Student: The target is elongation factor Ts from Nitrospira, or possibly one domain of it: MSARPLDTTVSELKAKAGKGLVRVIVKVRSKVSSAEGRPSDEKEIAAAKSEISKVMQDAQAVLVEPIEGQPFVVMELTANQLDQLQATGLVESIEEDRMDRLY

The starting minibinder is: MELVESEEERRKRIRLARKILREIYRFLLKIGYSKKEARRYRRKMRRTLKKAKSLELVQAIYRYFPEVKRAIEERLRQ

Predicted starting complex, target first:
Amino acid sequence: MSARPLDTTVSELKAKAGKGLVRVIVKVRSKVSSAEGRPSDEKEIAAAKSEISKVMQDAQAVLVEPIEGQPFVVMELTANQLDQLQATGLVESIEEDRMDRLY
Amino acid sequence: MELVESEEERRKRIRLARKILREIYRFLLKIGYSKKEARRYRRKMRRTLKKAKSLELVQAIYRYFPEVKRAIEERLRQ
Repeated sequence: MSARPLDTTVSELKAKAGKGLVRVIVKVRSKVSSAEGRPSDEKEIAAAKSEISKVMQDAQAVLVEPIEGQPFVVMELTANQLDQLQATGLVESIEEDRMDRLY
Repeated sequence: MELVESEEERRKRIRLARKILREIYRFLLKIGYSKKEARRYRRKMRRTLKKAKSLELVQAIYRYFPEVKRAIEERLRQ
């Protein structure tokens, strides 16, 4: 294991999901603005969110709610879906959303 | 589904949301937005923050806030 934050984070989240689901906050990346070294605008963020949401819906992931104007998507994912999410190349970061502790 | 966050987390979330709204409004006025434009932007942000039902999500939005400010400034220079 190298110091790849996303690989390490995904491995930890997969362990947390076990045979069930983990709720996560996904920060999407805009490939255009990242390649140009500048902040993403709303249109670029919306495009990245649309692309990642389509891929994850095709993978049958449960998308909780898009947050308009922000680069965040909240999802409930299995371990396999976490791998599929990482494979998109559209994820800047992932963190657990612990709001659902009492479910 | 019912909201499951603790009362302490809820209070922190609401306090942080209010801070975000104050900061964006003040920032927009400082860089030359009219009061009408700044209020419109703040209202849109308020709607976004109402949908963010966890402290962790509002914290993520706040950590992203400097990038939002830079993006707004970049658009004004163009």

Tutor: All structures and outcomes here are computed, with no experimental check.

Student: What happens with glutamate in place of the binder's Lys53, glutamine in place of Tyr64 and glutamine in place of Arg70?

Tutor: Predicted affinity decreases sharply, leaving no reliable pose. Tyr64, on binder helix 3, lay against the target's Lys27, Pro71 and Phe72, while the other two hardly made contact. Losing that aromatic ring is the likeliest cause. The starting design remains the incumbent.

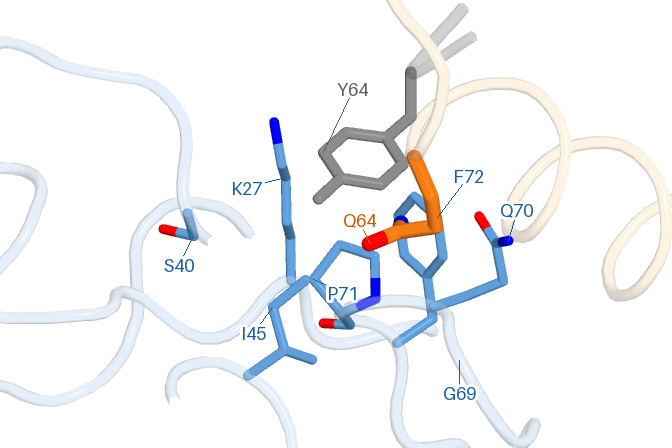
Glutamine in place of Tyr64, overlaid on the incumbent near target Lys27, Pro71 and Phe72, with old side chains gray, new ones orange and target residues blue. Here and below, any dashes link polar atoms that lie close in one sampled model; the description keeps to bonds found in a majority of the models.

Student: What about serine in place of Met1 and proline in place of Glu56?

Tutor: Computed binding goes up, making this the incumbent. Glu56, early in helix 3, hydrogen-bonded to the backbone of target Arg98 but sat near the acidic Asp97. Proline gives up that bond and may relieve the repulsion. Ser1 trades packing on target Tyr103 for a brush with Arg101. Either mutation could be responsible.

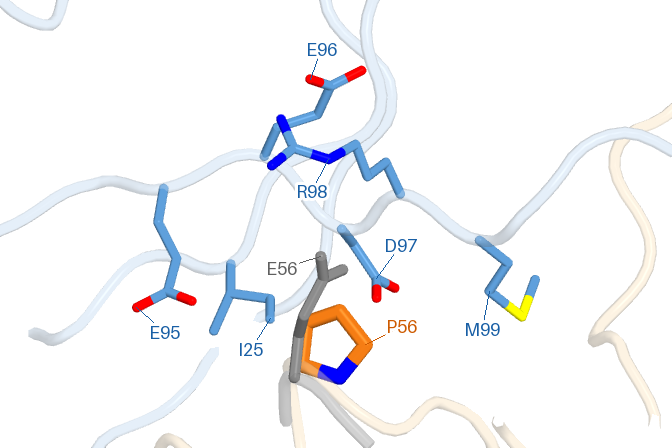
Proline in place of Glu56, near target Asp97 and Arg98.

Student: And glutamate in place of Met45, glutamate in place of Lys51 and valine in place of Leu57?

Tutor: This falls far behind in the prediction, with no dependable placement. Leu57 nestled among the target's Ile25, Ile67, Phe72 and Val74, where valine may be too short. On helix 2, Met45 only grazed the target, but reversing Lys51's charge could turn its salt bridge with target Glu65 into repulsion.

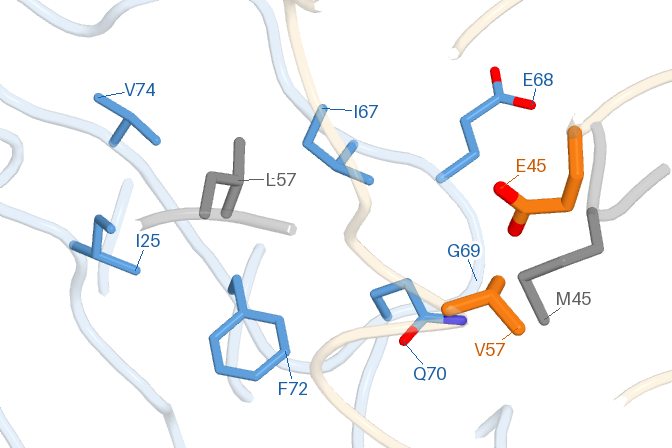
Valine in place of Leu57 and glutamate in place of Met45, overlaid on the incumbent near target Ile67, Gln70 and Phe72.

Student: How about lysine in place of Ser1 and glycine in place of Ser6?

Tutor: Computed binding is essentially unchanged, so the incumbent stays. Both loop serines made only glancing contacts. Lys1 loses the one with target Arg101, and Gly6 keeps the one with Asp100.

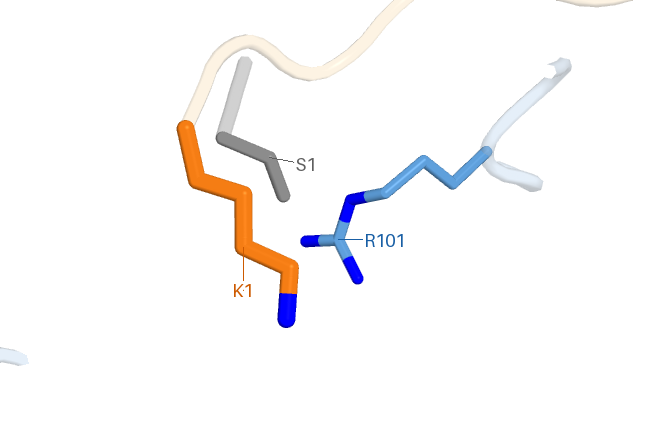
Lysine in place of Ser1, near target Arg101.

Student: Histidine in place of Ala52 and tyrosine in place of Ala60?

Tutor: The predicted effect is strongly negative, and the pose becomes uncertain. Ala60 sat against target Phe72, and Ala52, in a loop, skimmed Ile67. Either new ring might crowd that hydrophobic surface.

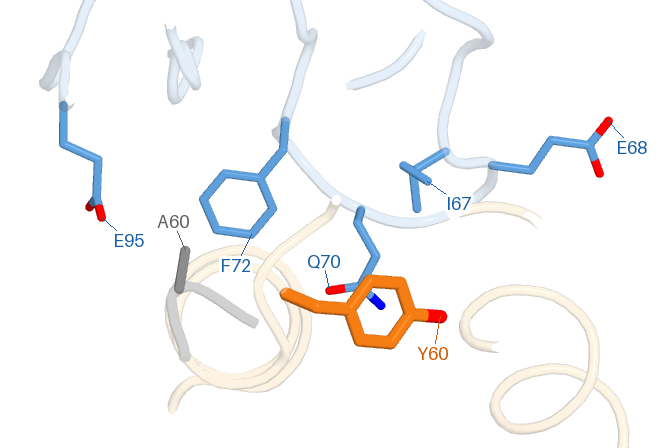
Tyrosine in place of Ala60, overlaid on the incumbent near target Gln70 and Phe72.

Student: Arginine in place of Lys51, tyrosine in place of Ser54 and glutamine in place of Glu67?

Tutor: The design badly underperforms in silico and finds no settled pose. Ser54 hydrogen-bonded to target Asp97 from a loop, where tyrosine may not fit. Glu67 formed a salt bridge with target Lys27, which neutral glutamine cannot. Arginine at least preserves the charge that paired with target Glu65.

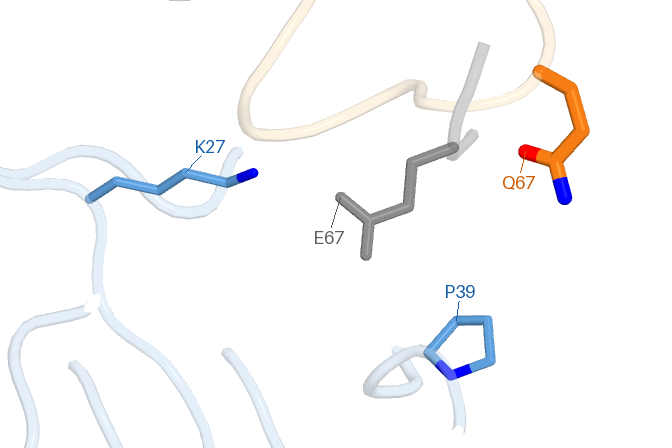
Glutamine in place of Glu67, overlaid on the incumbent near target Lys27 and Pro39.

Student: Methionine in place of Lys51, aspartate in place of Pro56 and glycine in place of Arg70?

Tutor: Computed binding goes down steeply, without a credible pose. Methionine cannot pair with target Glu65, and aspartate returns negative charge to the neighborhood of Asp97. Arg70 only brushed target Pro39, but glycine could loosen helix 3. Their shares cannot be separated.

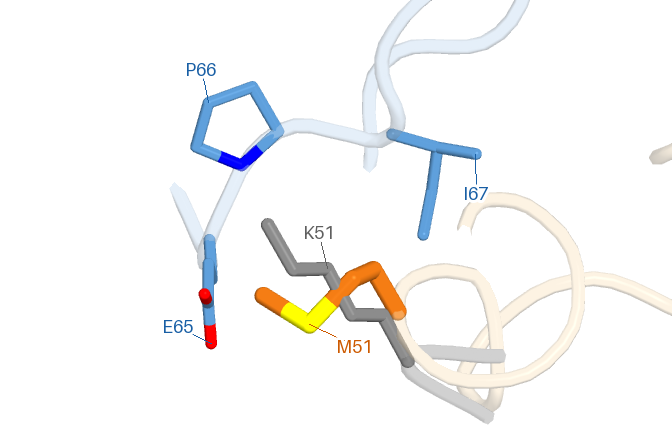
Methionine in place of Lys51, overlaid on the incumbent near target Glu65, Pro66 and Ile67.

Student: Leucine in place of Val4 and alanine in place of Leu57?

Tutor: Predicted affinity decreases greatly, and no clear pose emerges. Val4, on the binder's strand, rested on target Leu102, and leucine stays hydrophobic. Alanine would leave a gap among the target's Ile25, Ile67, Phe72 and Val74. Both designs that shorten Leu57 suggest its bulk matters, though neither isolates it.

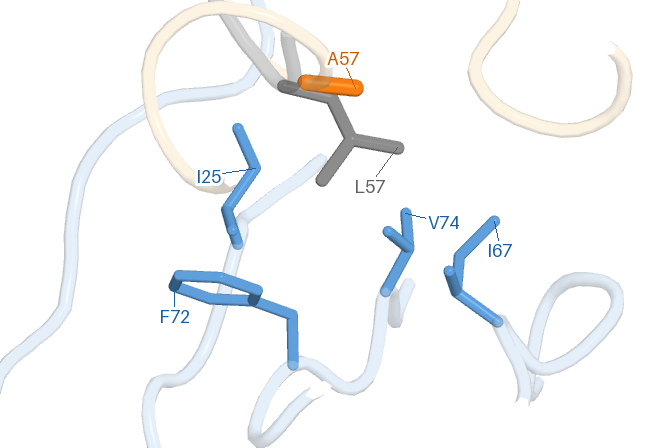
Alanine in place of Leu57, overlaid on the incumbent near target Ile25, Ile67, Phe72 and Val74.

Student: Valine in place of Ala60 and methionine in place of Arg63?

Tutor: The pair comes out far behind in the prediction, its placement unresolved. Methionine cannot keep Arg63's salt bridge to target Glu95, and valine adds bulk against Phe72. The lost charge is a plausible cause, but valine may contribute.

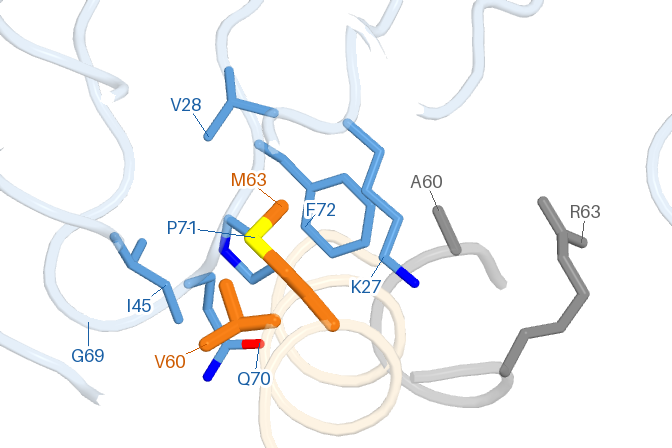
Methionine in place of Arg63 and valine in place of Ala60, overlaid on the incumbent near target Pro71 and Phe72.

Student: Phenylalanine in place of Glu2, lysine in place of Glu9 and glutamate in place of Ala71?

Tutor: The predicted effect is positive, and this becomes the incumbent. On helix 1, Glu9 faced the like charge of target Asp100, whereas Lys9 forms a salt bridge with it. The other two had no steady contact. Now Phe2 makes a backbone hydrogen bond with target Leu102, and Glu71 leans on Pro39. Ser6 also gains a backbone bond to target Asp100. Any of these could help.

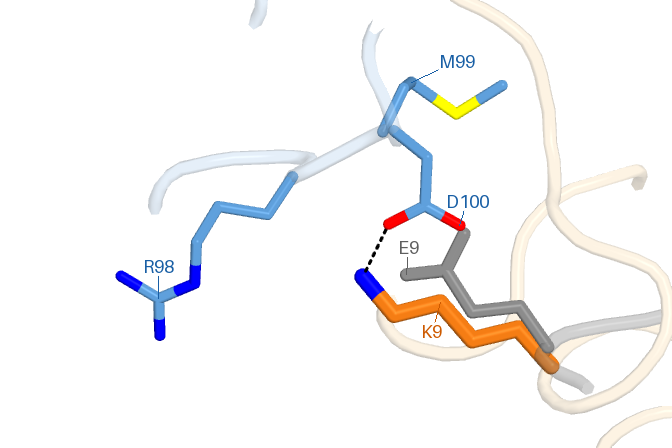
Lysine in place of Glu9, near target Met99 and Asp100.

Student: Tyrosine in place of Lys53 and methionine in place of Tyr64?

Tutor: Computed binding goes down a long way, with no trustworthy pose. Lys53 had no steady partner, so suspicion again falls on position 64. Methionine, like glutamine, lacks a flat ring to lay against target Pro71 and Phe72. Both designs also change Lys53, however.

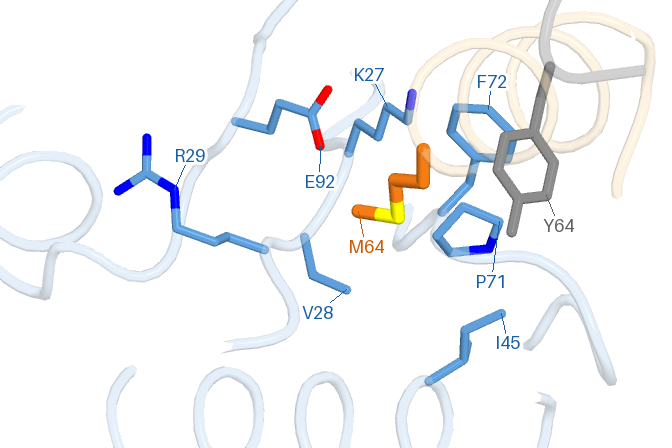
Methionine in place of Tyr64, overlaid on the incumbent near target Lys27, Pro71 and Phe72.

Student: Tyrosine in place of Lys53, lysine in place of Ile61 and tyrosine in place of Arg70?

Tutor: The predicted effect is heavily negative, and the binder has no definite position. Ile61 packed against target Gln70 and Phe72, where burying a charge is probably costly. The other sites had little contact, though Tyr53 now features in two large losses.

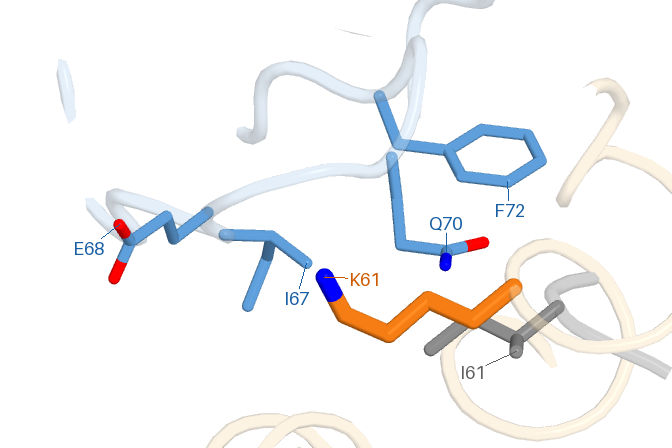
Lysine in place of Ile61, overlaid on the incumbent near target Ile67, Gln70 and Phe72.

Student: Arginine in place of Val4 and aspartate in place of Glu67?

Tutor: This underperforms in silico, so the incumbent stands. Arg4 keeps the backbone bond to target Asp100 and the packing on Leu102, and Asp67 still pairs with target Lys27. Pro56 loses its packing on target Asp97, but the contacts do not clearly explain the decline.

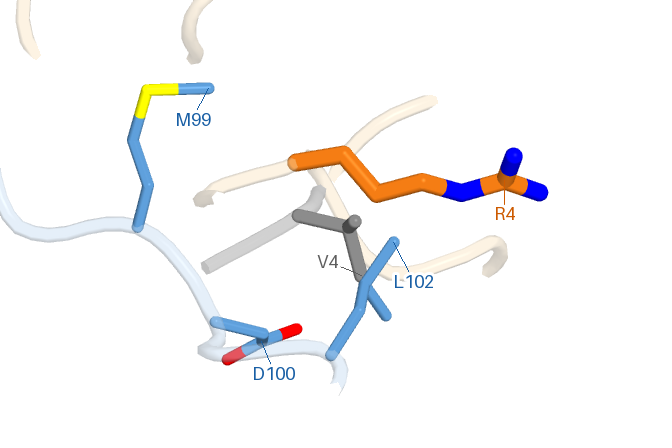
Arginine in place of Val4, near target Asp100 and Leu102.

Student: Glutamate in place of Leu3 and lysine in place of Pro66?

Tutor: Predicted affinity increases, giving a new incumbent. Glu3 retains leucine's packing on target Met99 and Arg101 and adds a salt bridge to that arginine. Position 66 has no steady contact either way, though removing proline may stabilize helix 3. The gain comes despite Lys44 losing its bridge to target Glu42, and Tyr64 its contact with Lys27.

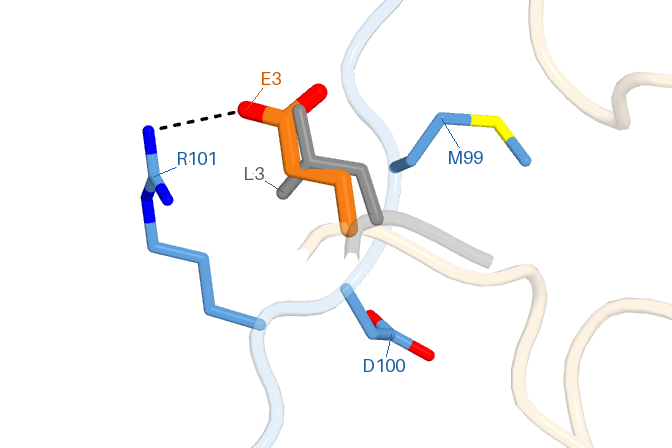
Glutamate in place of Leu3, near target Met99 and Arg101.

Student: Methionine in place of Ser1, glutamate in place of Phe2 and methionine in place of Ile61?

Tutor: It comes out behind in the prediction and is dropped. Met1 lacks the hydrogen bond Ser1 now makes to target Arg101. Glu2 keeps the backbone bond to target Leu102 but loses phenylalanine's packing there, and Met61 loses isoleucine's contact with target Ile67. These losses may add up.

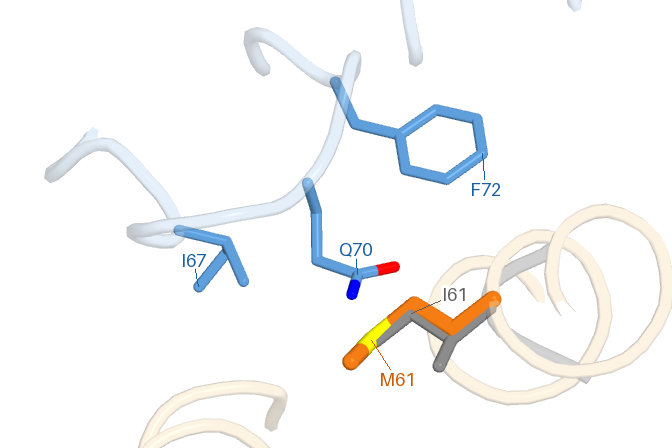
Methionine in place of Ile61, near target Ile67, Gln70 and Phe72.

Student: Arginine in place of Glu3, phenylalanine in place of Lys51 and valine in place of Ala60?

Tutor: Computed binding goes down, and the incumbent holds. Arg3 forfeits the salt bridge to target Arg101 and only skims the surface. Phe51, like the lysine in this incumbent, makes little contact. Val60 packs on target Ile25 and Phe72, so valine can fit, although Leu57 loses contact with Phe72.

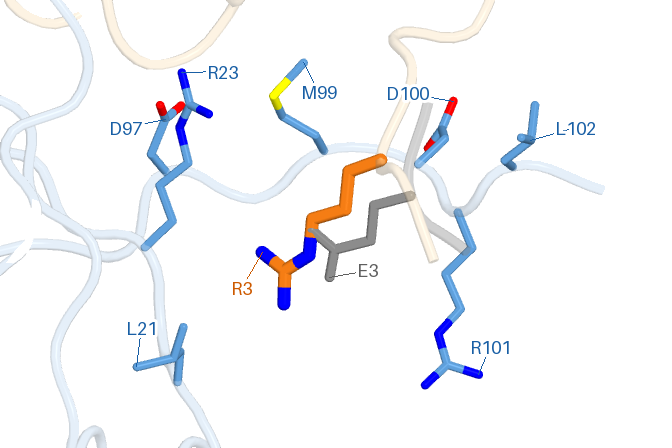
Arginine in place of Glu3, near target Met99, Asp100 and Arg101.

Student: Which design is best overall?

Tutor: The one carrying Ser1, Phe2, Glu3, Lys9, Pro56, Lys66 and Glu71, which far outperforms the start in silico and has a confidently predicted interface: SFEVESEEKRRKRIRLARKILREIYRFLLKIGYSKKEARRYRRKMRRTLKKAKSLPLVQAIYRYFKEVKREIEERLRQ

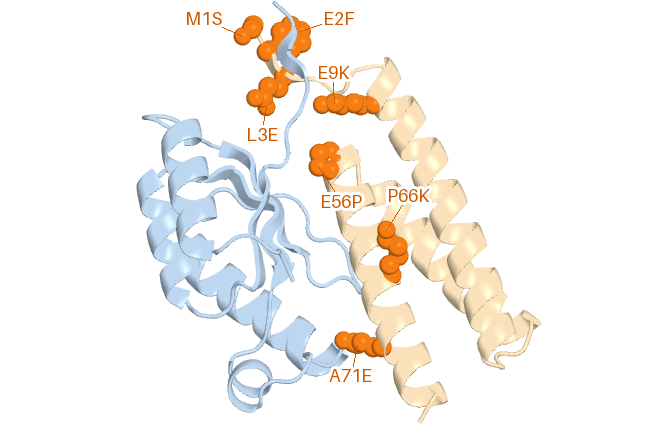
The final complex, with the target pale blue, the binder pale orange and side chains that differ from the start as orange spheres.

Student: What does this target want from a binder?

Tutor: The predictions favor a hydrophobic face on helix 3 around target Phe72: a full-length leucine at 57, a small residue at 60, isoleucine at 61 and an aromatic ring at 64. They also favor a strand whose backbone pairs with target Asp100 and Leu102, with Phe2 and Val4 covering that leucine.

Around these, the binder's Glu3, Lys9, Arg63 and Glu67 complement the target's Arg101, Asp100, Glu95 and Lys27 respectively, while Ser54 bonds to target Asp97. Since the mutations came in groups, each preference is an inference. The predictions argue against shortening Leu57, removing Tyr64's ring, putting a ring at 60 or a charge at 61, and placing an acid at 9 or 56, beside the target's aspartates.